# Designing a nanobody against the GIY-YIG domain of protein 019R

A glutamate on a β-strand sits in the middle of this site, with an asparagine-rich loop on one side and a helix bearing a tyrosine nearby. The target is the GIY-YIG domain of uncharacterized protein 019R from Invertebrate iridescent virus 6, and the binder is a nanobody.

Target sequence: KIGYIYAIENNLNDEVYIGSTLRTIEERFSEHKASARRRPTCTFHKFMSLHGIEHFKIIELKKIEVNSFFELQALEESYIRDYGSLNTI

Starting nanobody: QVQLVESGGGLVQPGGSLRLSCAASGSIGYILTMGWYRQAPGEQRESVASMKSSGTTNYADSVKGRFTISRDNAKNTVALQMNSLKPEDTAVYYCHARIRWGRTATDYWGQGTQVTVSS

Computed backbone of the complex, before any changes:
């Protein structure tokens, strides 16, 4: 399986959200935007909704072959620890 | 430890062009922003141009339309194309990077490269 670690940045400040997906990062980004528009229940989606979705961009950080979703999630957690700021709000 | 290495400064006539380059090397966290500051004799250091890894740019009003910043995230490099140079652009130009390590973002600076615009 091919997984991706991604970052979502914004043009307003230095906050960064780290995530992962087994699909394309563009599909995942569309899901984040839809959640922020329709039902922003988590901290990140509330942040997107408050500041305007158009201010955000997604960037691929890592493309990696993984044996399971758990393997991807473990890598994501290390990236969140090292680089994420909106993941902890 | 992060090192920022600038190149491309020099002496140029008014109306001329220079291209500054900077590469970040070493143990590099997440580079939020790369950019350029400058300091003329007797003046405070001022921001010239910056670019986030997403491509978002910011320019000082005094250089808009004349200077263009570009960034290569894969190589951890930033460049500044300076066109239509004026004597007022004479300064030491410093590469800048703001790098995130966990919850902390830290600013790093190059040693500076002299740009002199004189007839």
């Amino acid at each position: 399986k091919i997984g991706y670690i991604y970052a979502i940045e914004n043009n307003l400040n230095d906050e960064v959200y780290i995530g992962s997906t087994l699909r394309t990062i563009e599909e995942r980004f569309s899901e984040h935007k839809a959640s922020a528009r329709r039902r922003p229940t988590c901290t990140f989606h509330k942040f997107m909704s408050l500041h305007g979705i158009e201010h955000f961009k997604i960037i691929e950080l890592k493309k990696i072959e993984v044996n399971s979703f758990f393997e991807l999630q473990a890598l994501e957690e290390s990236y969140i620890r090292d680089y994420g700021s909106l993941n902890t709000i | 430890q992060v090192q920022l290495v600038e190149s491309g400064g020099g002496l140029v006539q008014p109306g001329g062009s220079l291209r500054l380059s900077c590469a970040a090397s070493g143990s590099i966290g997440y580079i939020l922003t790369m950019g350029w500051y400058r300091q003329a004799p007797g003046e405070q250091r001022e921001s010239v141009a910056s670019m986030k890894s997403s491509g978002t740019t910011n320019y000082a009003d005094s250089v808009k339309g004349r200077f263009t910043i570009s960034r290569d995230n894969a190589k951890n490099t930033v460049a500044l194309q300076m066109n239509s140079l004026k004597p007022e652009d004479t300064a030491v130009y410093y590469c800048h990077a703001r790098i995130r390590w966990g919850r902390t973002a830290t600013d790093y600076w190059g040693q500076g490269t002299q740009v002199t615009v004189s007839s």

All structures and binding outcomes here are computer predictions, not measurements. Numbering runs sequentially along each chain, without an antibody scheme. Each round swaps nanobody residues in the best design so far and is compared with that design.

Round 1. What does Tyr30Gly/Lys52Tyr do? Tyr30, in CDR1, rests against target Ala7, Glu9, Leu61 and Tyr83 and hydrogen-bonds to Glu9. Lys52, in CDR2, hydrogen-bonds to the target backbone at Asn10 and Asn13. Prediction: the pair is deleterious. No reliable binding pose emerges. Losing either the ring or the positive charge could be responsible.

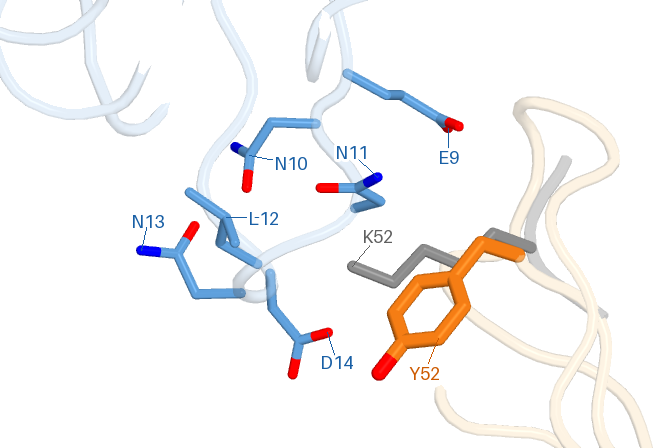
Lys52Tyr, laid onto the earlier pose near target Glu9, Asn10, Asn13 and Asp14, with the old side chain gray, the new one orange and target residues blue. The close-ups each come from a single predicted structure, whose polar contacts are dashed; the text goes by what most predictions agree on, which may be fewer bonds.

Round 2. How does Ser54Asp fare? Ser54, in CDR2, hydrogen-bonds to target Glu9 through its side chain and backbone and touches Lys57. Prediction: the modelled interaction gets weaker. The nanobody has no dependable placement, perhaps because the new carboxylate repels Glu9.

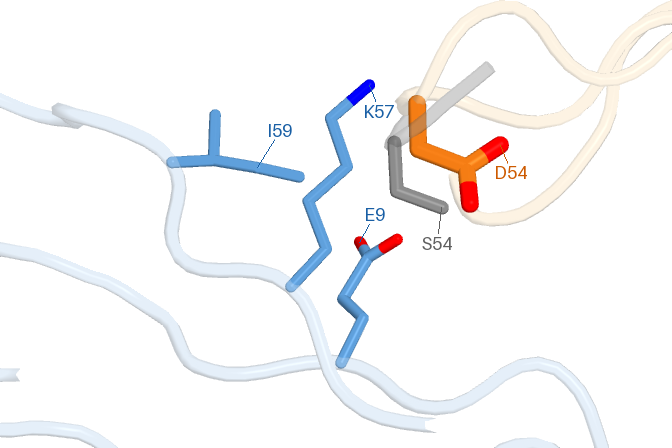
Ser54Asp beside target Glu9, Lys57 and Ile59.

Round 3. What follows from Lys52Asn? The lysine reaches the backbone of the target's Asn10 and Asn13. Prediction: this variant is less likely to bind, by the model. Its pose is uncertain. Asparagine can donate hydrogen bonds, but it is short and neutral, probably a poor match for this acidic loop.

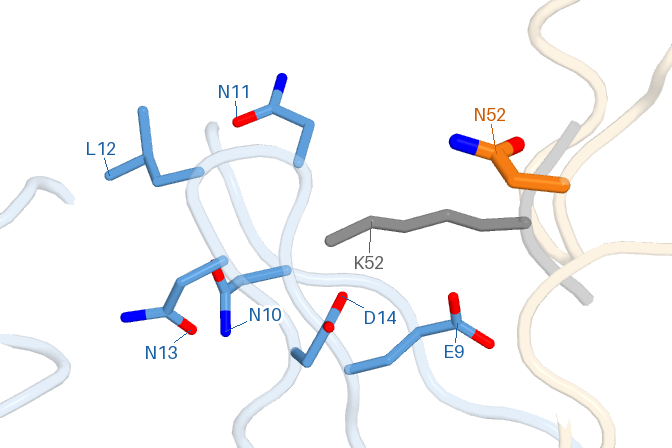
Lys52Asn near target Asn10, Asn13 and Asp14.

Round 4. What is the effect of Tyr30Val? The tyrosine lies between the target's strands and helix, hydrogen-bonding to Glu9. Prediction: binding is expected to weaken. The model settles on no clear arrangement. Valine is hydrophobic, but presumably lacks the reach, and it has no hydroxyl.

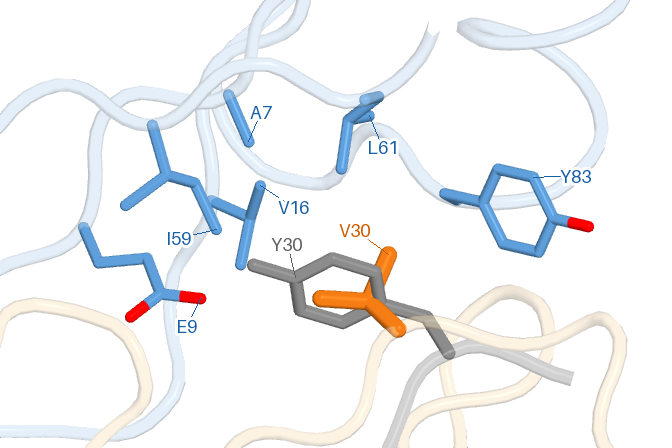
Tyr30Val among target Ala7, Glu9, Leu61 and Tyr83.

Round 5. What happens with Ser53Lys/Ser54Leu? Both CDR2 serines hydrogen-bond to target Glu9, and Ser54 also meets Lys57. Prediction: the modelled interaction weakens. No convincing complex forms. Both hydroxyls give way to bulkier groups, and this round cannot apportion the blame.

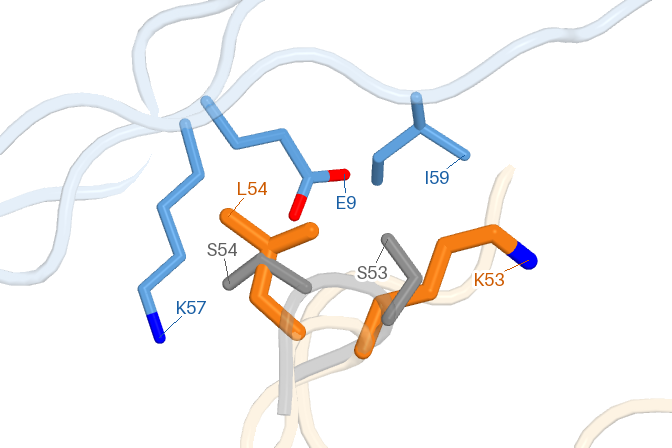
Ser53Lys/Ser54Leu by target Glu9, Lys57 and Ile59.

Round 6. How does Leu32Phe/Gly102Thr compare? Leu32, in CDR1, leans on target Asp14. Gly102, in CDR3, makes a backbone-to-backbone hydrogen bond with target Asp82. Prediction: the pair is strongly beneficial and is carried forward. Phe32 covers target Glu9, Asp14 and Val16. Thr102 keeps the backbone bond and adds side-chain hydrogen bonds to the backbone of target Arg81 and Asp82. Nanobody Tyr30 gains contact with target Val16 and Ile59 and a backbone hydrogen bond to Tyr83. It stops packing on Glu9, while nanobody Arg98 and Arg100 lose their bonds to Asp14. Broader packing and a hydroxyl at the helix end plausibly outweigh those losses, though neither swap is tested alone.

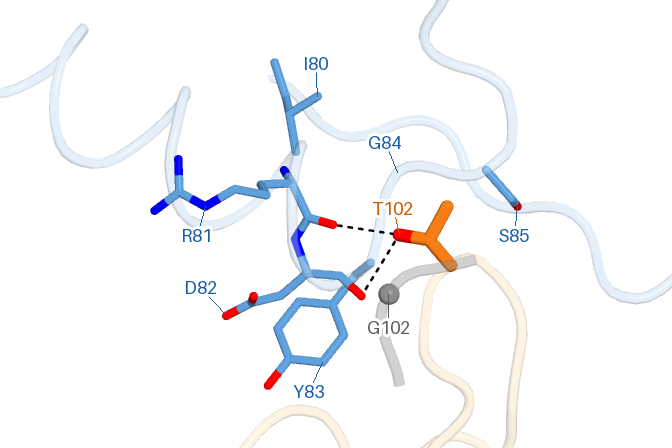
Gly102Thr against target Arg81, Asp82, Tyr83 and Ser85.

Round 7. What does Ser54Arg bring? Ser54 now both touches and hydrogen-bonds to target Glu9. Prediction: modelled affinity falls sharply. No trustworthy pose remains. Arginine could in principle pair with Glu9, but its bulky, charged tip may sit badly near target Lys57.

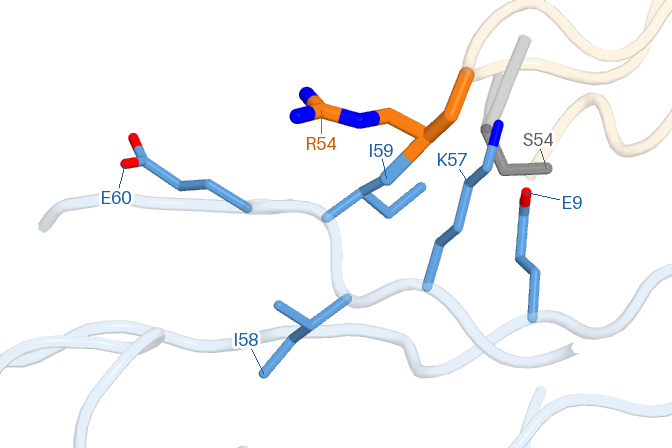
Ser54Arg near target Glu9, Lys57 and Ile59.

Round 8. Where does Tyr30Ser/Ile99Val lead? Tyr30 contacts target Ala7, Val16, Ile59 and Leu61 and hydrogen-bonds to Glu9 and Tyr83. Ile99, in CDR3, only grazes Tyr83. Prediction: the variant is far less likely to bind, by the model. Its placement is unresolved. Losing the ring is a plausible cause, given round 4, but Val99 may contribute.

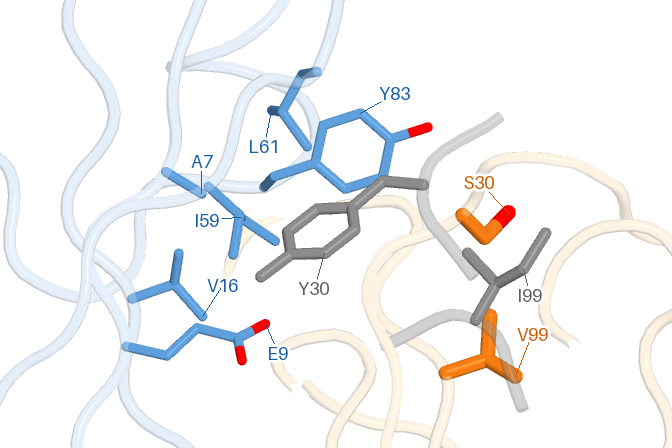
Tyr30Ser/Ile99Val near target Ala7, Glu9, Val16, Leu61 and Tyr83.

Round 9. What comes of Lys52Arg? Besides bonding to the target backbone at Asn10 and Asn13, Lys52 now forms a salt bridge with Asp14. Prediction: the modelled interaction gets stronger, and the swap is kept. Arg52 retains those contacts and adds a salt bridge to target Glu9, although nanobody Ser54 loses its backbone bond to that residue. The broad guanidinium group seems able to serve both acids at once.

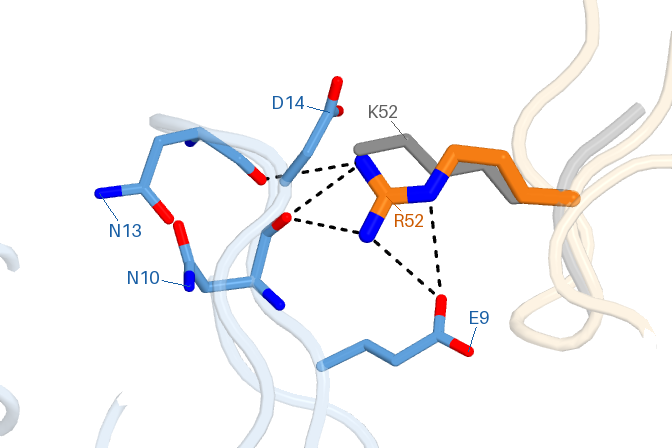
Lys52Arg with target Glu9, Asn10, Asn13 and Asp14.

Round 10. What about Arg52Lys/Ser54Thr? Arg52 links target Glu9, Asp14 and the loop backbone. Ser54 touches and hydrogen-bonds to target Glu9 and Lys57, the latter bond through its own backbone. Prediction: the pair is strongly deleterious. The model cannot place the nanobody confidently. Since the round 6 design holds a pose with Lys52, the branched Thr54 probably adds to the cost of losing arginine.

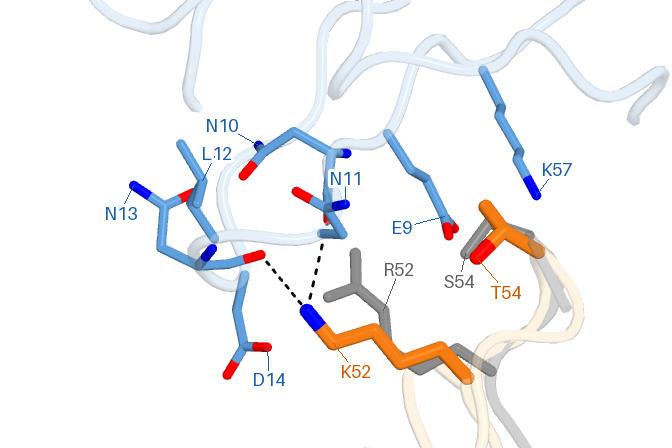
Arg52Lys/Ser54Thr near target Glu9, Asn13, Asp14 and Lys57.

Round 11. How does Ile99Leu turn out? Ile99 just brushes target Tyr83. Prediction: the modelled interaction gets much weaker. Leu99 makes no lasting contact with the target. The contacts do not explain so large a loss; isoleucine may help shape CDR3.

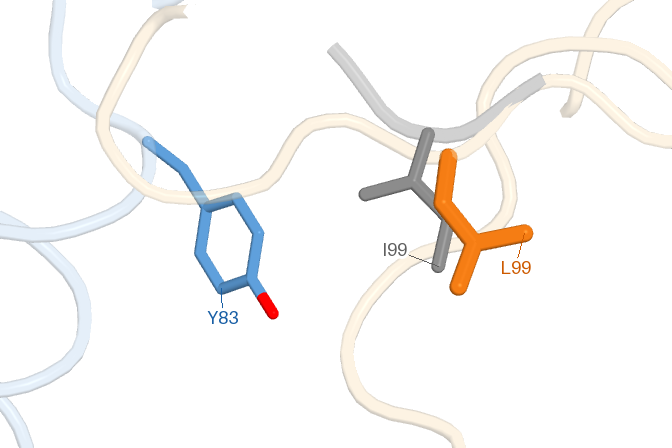
Ile99Leu near target Tyr83.

Round 12. What does Ser54Leu do on its own? The serine sits against target Glu9 and Lys57, hydrogen-bonding to both. Prediction: expected affinity drops steeply. No reliable pose is found. Leucine gives up the hydroxyl, and its forked end may fit poorly here.

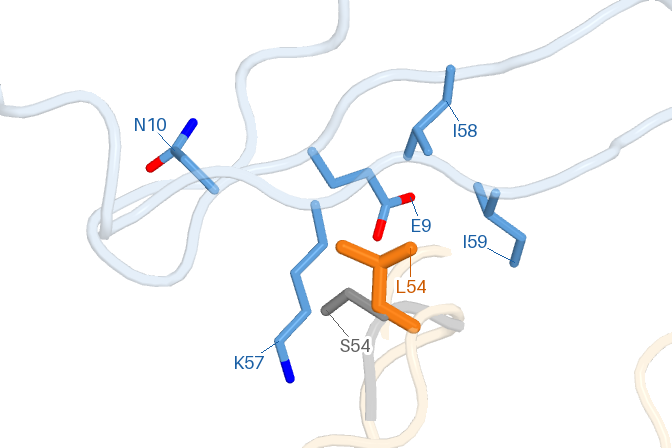
Ser54Leu beside target Glu9, Asn10 and Lys57.

Round 13. What results from Arg52Tyr? The arginine pairs with target Glu9 and Asp14 and bonds to the backbone of Asn10 and Asn13. Prediction: binding is far less likely, by the model. The arrangement becomes uncertain. A neutral ring cannot form salt bridges, which suggests, with round 3, that this position needs a long, positive side chain.

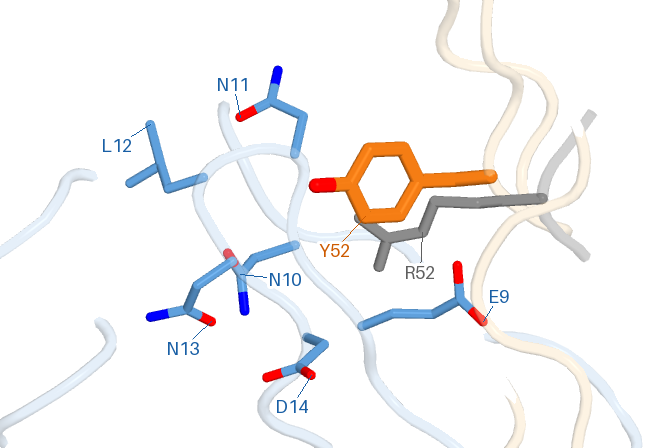
Arg52Tyr near target Glu9, Asn10, Asn13 and Asp14.

Round 14. How does Tyr30Asp perform? Tyr30 nestles against target Ala7, Val16, Leu61 and Tyr83, with hydrogen bonds to Glu9 and Tyr83. Prediction: the swap is highly deleterious. No credible pose results. Aspartate would put a short, negative group in a largely hydrophobic patch beside Glu9, which probably suits neither.

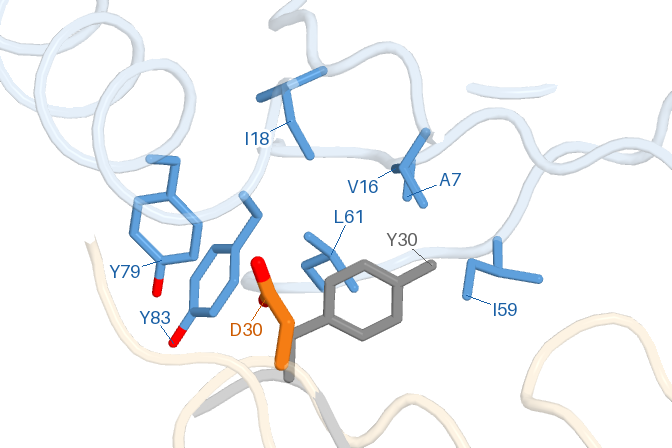
Tyr30Asp, laid onto the earlier pose among target Ala7, Val16, Leu61 and Tyr83.

Round 15. What changes with Trp101Gly? Trp101, in CDR3, lies against Asp82 and Tyr83 on the target's helix. Prediction: modelled affinity falls a long way. Gly101 makes only faint contact with those residues, though nanobody Ser54 regains its backbone bond to target Glu9. The indole's broad surface is probably what is missed, and glycine may also loosen the loop.

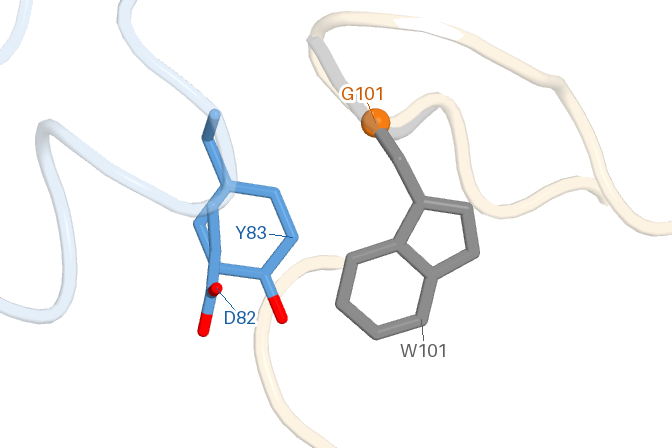
Trp101Gly by target Asp82 and Tyr83.

Round 16. What is the outcome of Ser54Met? Ser54 contacts and hydrogen-bonds to target Glu9 and Lys57. Prediction: modelled affinity rises, and the swap is kept. Met54 gives up the hydrogen bonds but lies along target Glu9, Asn10, Asn11 and Lys57. Being flexible, unbranched and uncharged, it may follow a surface that aspartate, arginine, threonine and leucine cannot.

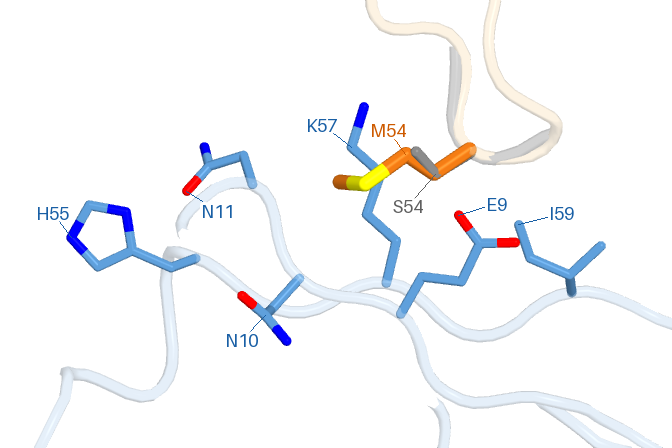
Ser54Met against target Glu9, Asn10, Asn11 and Lys57.

The best design overall is the round 16 variant, carrying Leu32Phe/Lys52Arg/Ser54Met/Gly102Thr. It has a confidently modelled interface and is predicted to bind much more strongly than the starting nanobody.

Final nanobody: QVQLVESGGGLVQPGGSLRLSCAASGSIGYIFTMGWYRQAPGEQRESVASMRSMGTTNYADSVKGRFTISRDNAKNTVALQMNSLKPEDTAVYYCHARIRWTRTATDYWGQGTQVTVSS

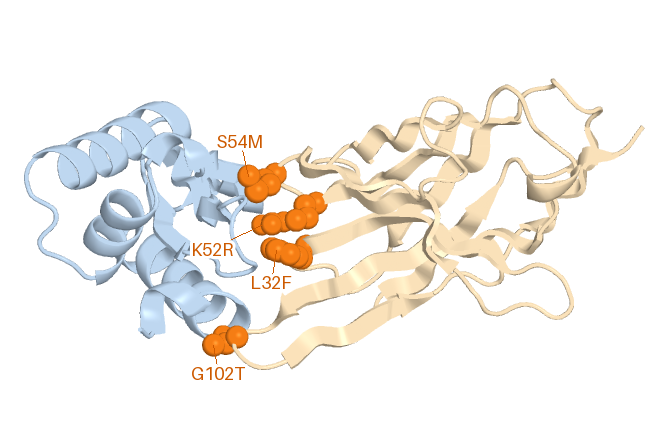
The final complex, with the target pale blue, the nanobody pale orange and the side chains that differ from the start as orange spheres.

What does this target want from a binder? Around target Glu9 and Asp14, the predictions favor a long, positive side chain at nanobody position 52, arginine above lysine, and a slender, neutral methionine at 54. Nanobody Ser53 and Arg100 also bond to Glu9 and Asp14 respectively, but neither is tested alone.

The predictions also favor aromatic rings: nanobody Tyr30 on the target patch of Ala7, Val16, Leu61 and Tyr83, and Trp101 against the helix. Phe32, over target Val16, and Thr102, bonding to the backbone at the helix end, are supported as a pair.

By the model, the things to avoid in the nanobody are small side chains at 30 or 101, neutral ones at 52, and charged or branched ones at 54. Ile99 is best kept, despite how little of the target it touches.